Q: The target is the DNA-binding helix-turn-helix domain of an AraC-type transcriptional regulator from Synechococcaceae: MQIIVKVREYFGLHFQESIDLSQLPALLGISQDCLDLSFMQARGISLSQALQEFRLNKLFAALTDQPRQGLGHAIEACGLSQTKGVVAQFEHAFGIEMPLFMLTCRRAADDRLFRQDHPNSDALVLPT

The starting nanobody, numbered sequentially along its chain, is: EVQLVESGGGLVQAGGSLRLSCVASGIDVEDSFLAWYRQPPGNERDWVATIYGSSIYYADSVKGRFTVSRDNAKNTLYLQMNSLEPEDTATYYCWDDFEDIWGQGTLVTVSS

In silico complex, binder last:
């Protein structure tokens, strides 16, 4: 319990940066074997898998919050690399194709902008 | 470095066809997240189509008239435009979503 919280706090502070997971035991004041065993027992996944999942969740949030940014920039800003592999992991994790996800987020952002400019109108995106 | 170069634009009568090309360097079009956008005169860029892997999506205004394809050997993305209408008049751009890189654009003018 306490180890899992400390690991999540560390990921929250540093996920955008390169993280050397081999240094984490020293930062937490425990052995590597103790960290790995405790984390696997509590979460059922490795530390590297947990970091990847944390970063994918951050990517999902970043793309919904700022959908007009380029996808490669958003991936890199979340501390992820190897863009093709990340897209596949994202699609598996969230059950949606990346092109459809991005188009959906970008269309929703356009609709919000239109509705802010035309209160009480139907949500129709007009060609310009 | 990544570069995208569009070509194939020109003047065409309504009902006609054109094929645009986007030649890529620094990436493989087969593995890239690519799109076509267009900018009508005096207006903002509008999304036209997106291709990634086997997934292809089109804007409602072009469905059934425009087709995206790739030639991986030439590292080129194509936009086949059929049944052209005057409202299709625009500068057409190729975009790499992964790299956030745009081509220079190619002008398409559709006369009535």
């Amino acid at each position: 319990m306490q180890i899992i919280v400390k690991v999540r706090e560390y990921f929250g502070l540093h996920f955008q940066e390169s993280i050397d997971l081999s240094q984490l035991p020293a930062l937490l004041g425990i052995s590597q074997d103790c960290l790995d065993l405790s984390f696997m027992q509590a979460r059922g996944i490795s530390l590297s898998q947990a970091l990847q999942e944390f970063r994918l969740n951050k990517l999902f949030a970043a793309l919904t919050d700022q959908p007009r940014q380029g996808l490669g920039h958003a991936i890199e800003a979340c501390g992820l690399s190897q863009t093709k592999g990340v897209v596949a992991q994202f699609e598996h994790a969230f059950g949606i194709e990346m092109p459809l996800f991005m188009l959906t987020c970008r269309r929703a952002a356009d609709d919000r902008l239109f509705r802010q400019d035309h209160p009480n109108s139907d949500a129709l995106v007009l060609p310009t | 470095e990544v570069q995208l170069v569009e070509s194939g634009g020109g003047l065409v009568q309504a009902g006609g066809s054109l094929r645009l090309s986007c030649v890529a360097s620094g990436i493989d079009v087969e593995d890239s997240f690519l799109a076509w956008y267009r900018q009508p005169p005096g207006n903002e860029r509008d999304w036209v189509a997106t291709i990634y892997g086997s997934s292809i999506y089109y804007a409602d205004s072009v469905k059934g008239r425009f087709t995206v394809s790739r030639d991986n050997a030439k590292n080129t993305l194509y936009l086949q435009m059929n049944s052209l209408e005057p409202e299709d008049t625009a500068t057409y751009y190729c975009w790499d979503d992964f790299e956030d890189i745009w081509g220079q654009g190619t002008l398409v003018t559709v006369s009535s």

A: All structures and binding outcomes here are computed predictions, not measurements.

Q: What does D to P at position 97, in the binder's CDR3, do?

A: The variant is predicted to bind far more weakly. D97 hydrogen-bonds to the backbone of target L71 and forms a salt bridge with target R106, whereas the proline variant has no reliable pose. Proline lacks both the charge and a backbone NH, and may distort the loop.

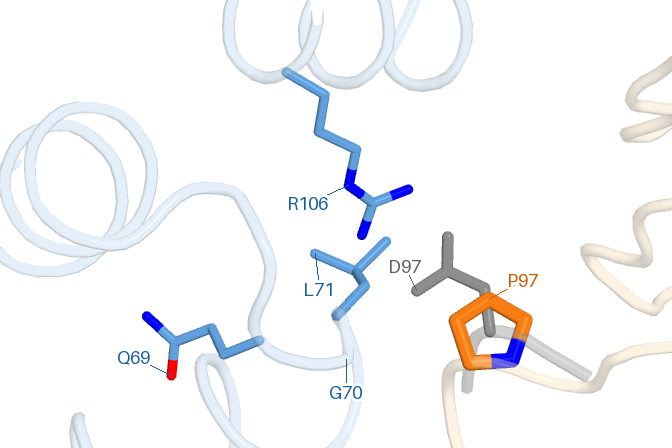
D to P at position 97, overlaid on the parent's pose, with the old side chain gray, the new one orange, and target Q69, G70, L71 and R106 blue. Throughout, dashed lines are the polar contacts of just the one model drawn; only those that persist from model to model count as bonds in the text.

Q: And D to V at position 100, also in CDR3?

A: This is predicted to bind more tightly and becomes the parent, the design that further mutations build on. D100 has no stable contact, while valine rests against target G70, G72 and H73. Glycines leave the backbone exposed, which probably suits a compact nonpolar group. Binder Y37 also gains a hydrogen bond to target R106, and binder D97 now packs against target L71.

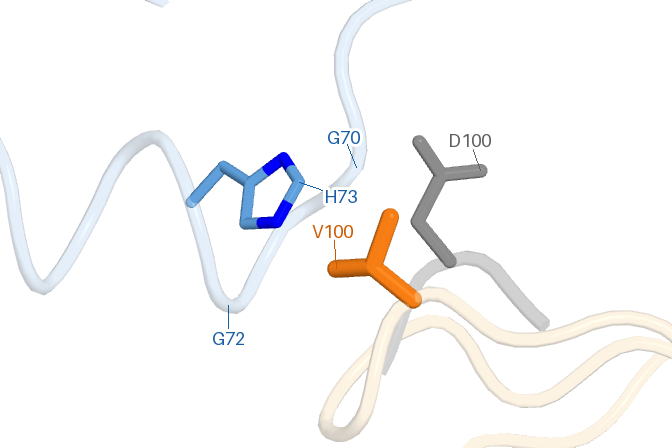
D to V at position 100, with target G70, G72 and H73.

Q: What about F to Y at position 33, in CDR1?

A: Predicted binding is much weaker. F33 lies against target L71, M98, P99 and M102, and with tyrosine no dependable pose emerges. Burying a hydroxyl in this nonpolar patch may be costly.

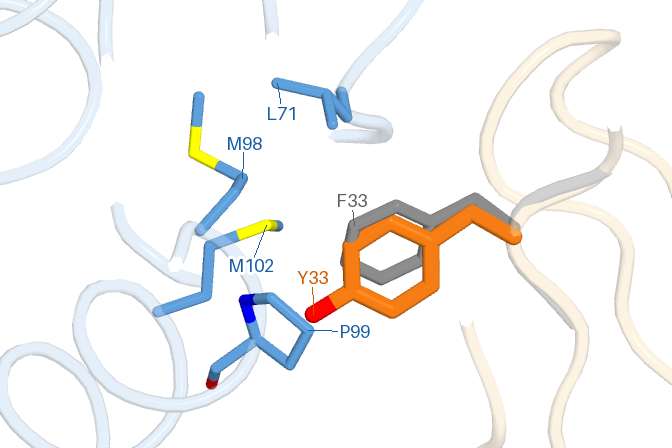
F to Y at position 33, overlaid on the parent's pose, with target L71, M98, P99 and M102.

Q: How does S to Y at position 55, in CDR2, fare?

A: It is predicted to bind far more weakly. Tyrosine keeps serine's hydrogen bond to target E97 and adds packing against that residue, so the contacts don't explain the loss.

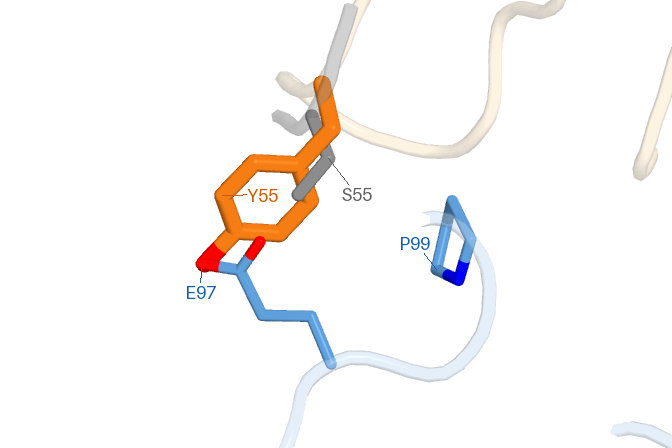
S to Y at position 55, with target E97 and P99.

Q: And Y to I at position 52, in the same loop?

A: Much weaker binding is expected. Y52 sits against target V87 and P99, while the variant cannot be placed with confidence. A shorter, branched side chain may fail to span that surface as the ring does.

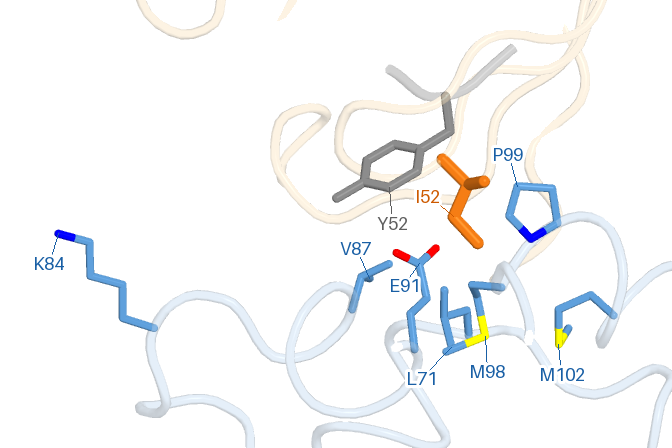
Y to I at position 52, with target residues including V87 and P99.

Q: What comes of Y to E at position 57, also in CDR2?

A: This step is predicted to weaken binding greatly. Y57 hydrogen-bonds to target E97 and covers target P99, L100 and L103; with glutamate, the pose is uncertain. A negative charge probably sits poorly on a nonpolar patch beside another acid.

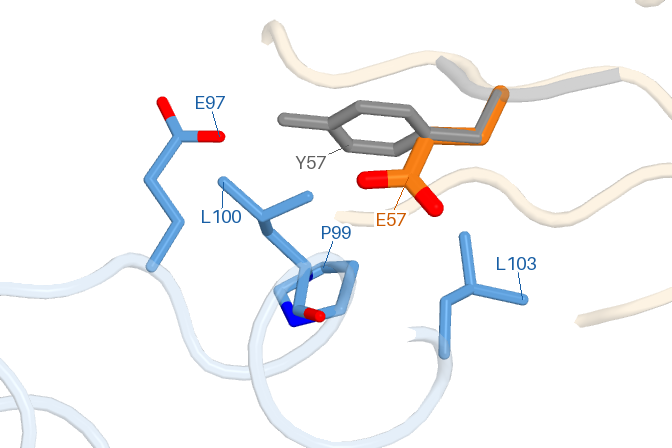
Y to E at position 57, overlaid on the parent's pose, with target E97, P99, L100 and L103.

Q: Back in CDR3, what about D to S at position 97?

A: The design is predicted to bind far more weakly. The parent's D97 packs against target L71 and hydrogen-bonds with the backbone of target L71 and G72. Serine yields no convincing pose, which suggests that the side chain matters even where much of the bonding is between backbones.

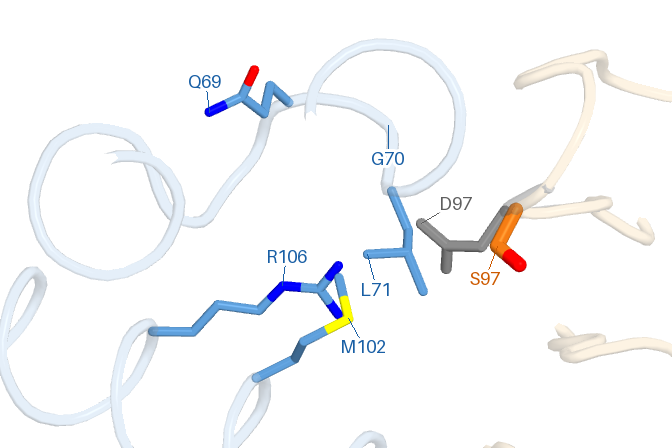
D to S at position 97, overlaid on the parent's pose, with target residues including L71 and R106.

Q: And V to N at position 100?

A: Predicted binding falls sharply. Asparagine keeps only target G70 from valine's contacts. Binder W95 gains packing against target R106, but binder Y37 loses its hydrogen bond there, and binder D97 loses its packing on target L71 and its backbone bond to target G72. The polar amide seems to seat the loop less well.

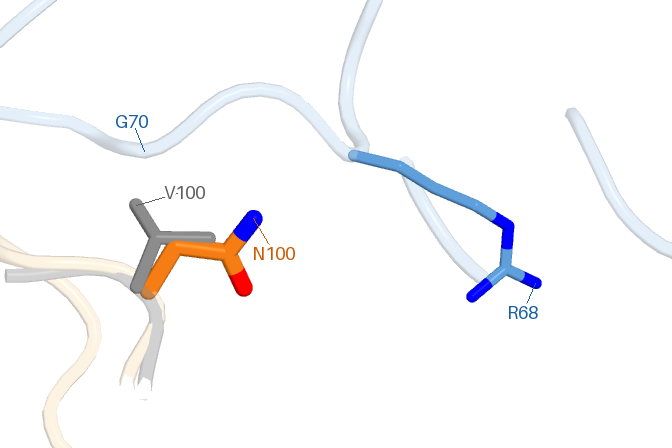
V to N at position 100, with the parent overlaid on the new pose, beside target R68 and G70.

Q: What does D to E at position 97 do?

A: The variant is predicted to bind more tightly and becomes the parent, carrying V100 with it. Glutamate keeps the backbone bonds to target L71 and G72, gives up the packing against L71, and makes a salt bridge with target R106 that aspartate lacks in the outgoing parent. The extra methylene plausibly lets the charge reach the arginine while the backbone stays in place.

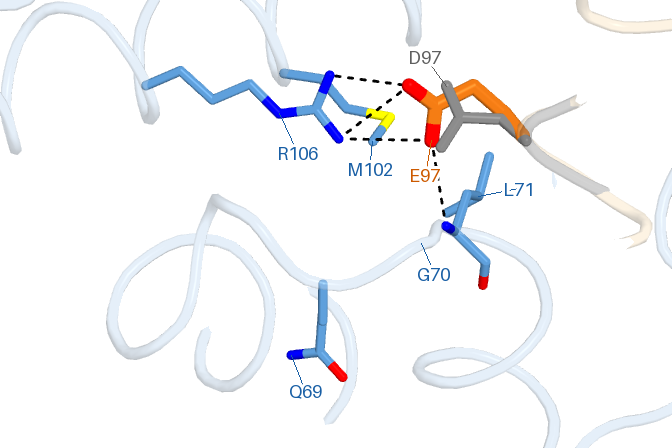
D to E at position 97, with target residues including L71 and R106.

Q: How about V to A at position 100?

A: It is predicted to bind much more weakly. Alanine only grazes target G70 and loses target G72 and H73, so it is probably too small. Binder F98 gains a backbone bond with target G72, but binder E97 loses a hydrogen bond to target L71.

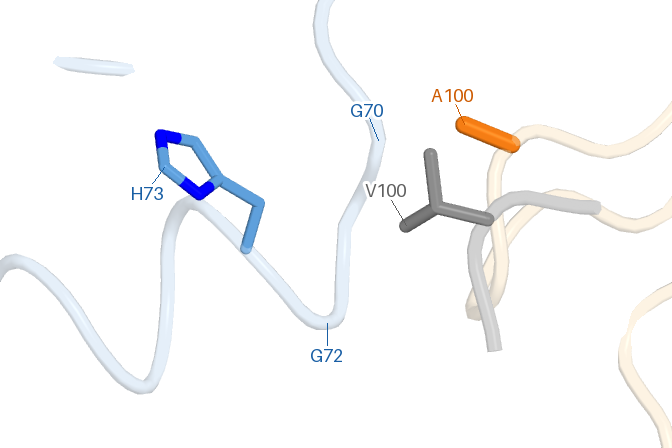
V to A at position 100, with target G70, G72 and H73.

Q: And V to L at position 100?

A: The prediction is far weaker binding. Leucine still meets target G70 and H73 but not G72, and binder F98 loses touch with target T83. Being nonpolar is apparently not enough; valine's branching close to the backbone may fit better.

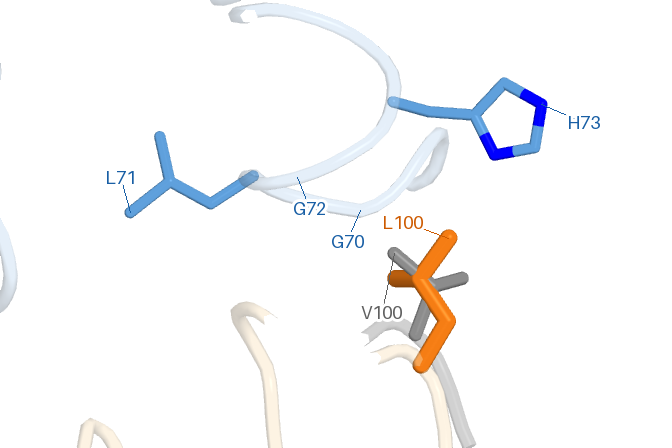
V to L at position 100, with target G70, L71, G72 and H73.

Q: In CDR2, what happens with Y to L at position 57?

A: Predicted binding is about unchanged, and the parent keeps tyrosine. Leucine stays against target P99 and L103 without the contact to target L100 or the hydrogen bond to target E97, so those two appear dispensable.

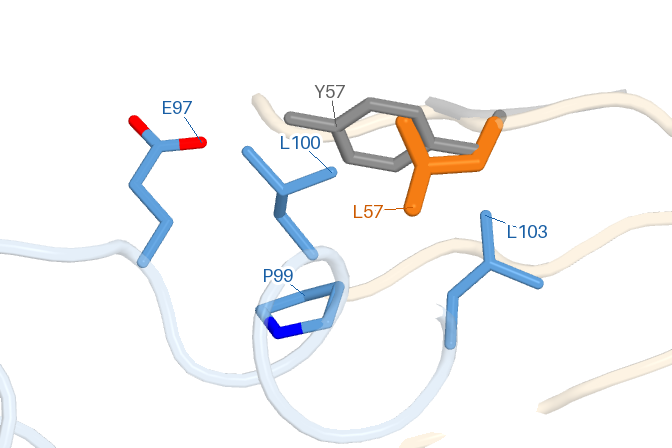
Y to L at position 57, with target E97, P99, L100 and L103.

Q: And Y to Q at position 57?

A: This design is predicted to bind far more weakly. Glutamine retains target P99 and L103 just as leucine does, so the contacts alone don't separate them. Taken with the glutamate result, this suggests that the patch needs a hydrophobic partner.

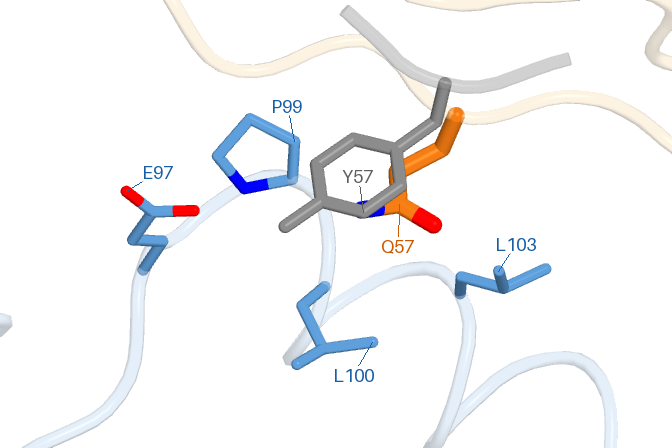
Y to Q at position 57, with target E97, P99, L100 and L103.

Q: What about S to T at position 55?

A: It is expected to bind about as tightly as the parent, so serine stays. Threonine trades the hydrogen bond to target E97 for packing against target P99, perhaps an even exchange.

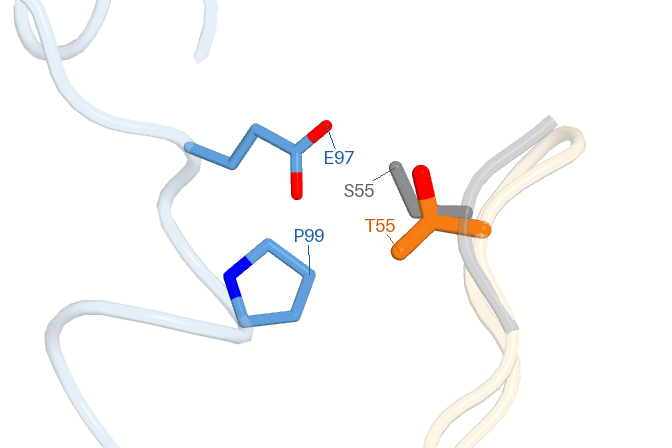
S to T at position 55, with target E97 and P99.

Q: How does V to W at position 100 fare?

A: Much weaker binding is predicted. Despite its size, tryptophan contacts only target G70, losing G72 and H73. The ring is probably too bulky to settle where valine does.

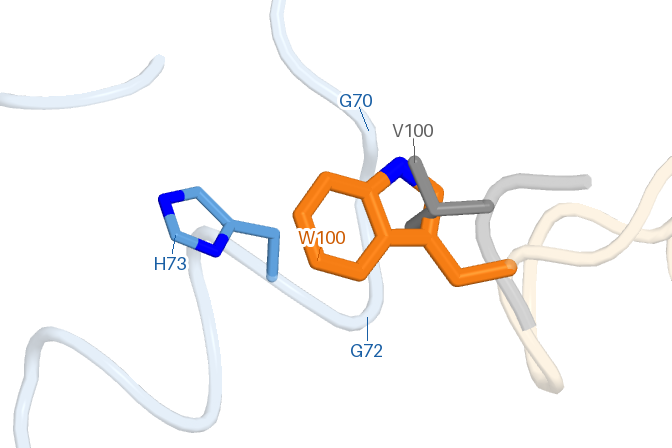
V to W at position 100, with target G70, G72 and H73.

Q: And V to Q at position 100?

A: The variant is predicted to bind far more weakly, so valine stays. Glutamine keeps target G70 and G72 but loses H73, and binder E97 loses its backbone-to-backbone bond with target L71. Binder F98 gains contact with target K84, and binder D60 forms a salt bridge with target R107, though the like-charged binder K63 also comes close to that arginine. The longer, polar side chain may shift the whole binder.

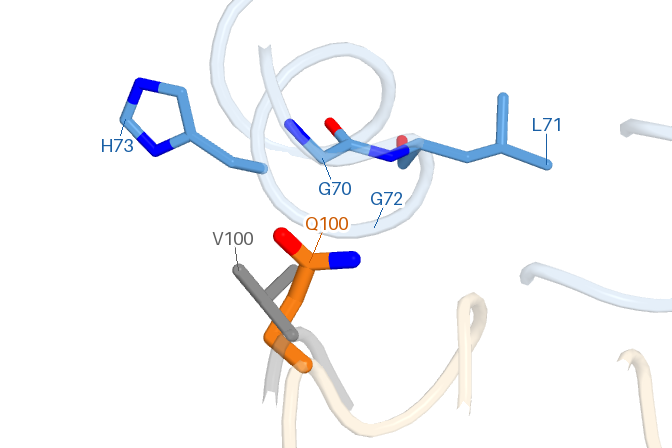
V to Q at position 100, with target G70, L71, G72 and H73.

Q: Which design comes out best overall?

A: The one combining D to V at position 100 with D to E at position 97. It has a confidently modelled interface and is predicted to bind far more tightly than the start: EVQLVESGGGLVQAGGSLRLSCVASGIDVEDSFLAWYRQPPGNERDWVATIYGSSIYYADSVKGRFTVSRDNAKNTLYLQMNSLEPEDTATYYCWDEFEVIWGQGTLVTVSS

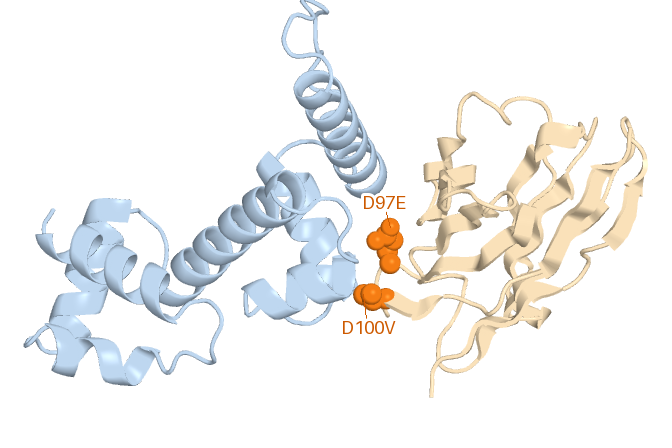
The whole final complex, target pale blue and binder pale orange, with binder E97 and V100 as orange spheres.

Q: What does this target want from a binder?

A: The predictions favor a CDR3 fitted closely to the target's stretch from G70 to H73. That means compact, nonpolar valine at binder position 100, and an acid at 97, preferably glutamate, to pair with the target's backbone and reach its R106. Around them, binder F33, Y52 and F98 cover a largely nonpolar surface including target L71, V87 and P99, though position 98 is untested. Binder position 57 favors tyrosine or leucine, and 55 a small residue such as serine or threonine.

The predictions argue against proline or serine at 97; smaller, larger or polar replacements for valine at 100; an added hydroxyl at 33; isoleucine at 52; tyrosine at 55; and glutamate or glutamine at 57.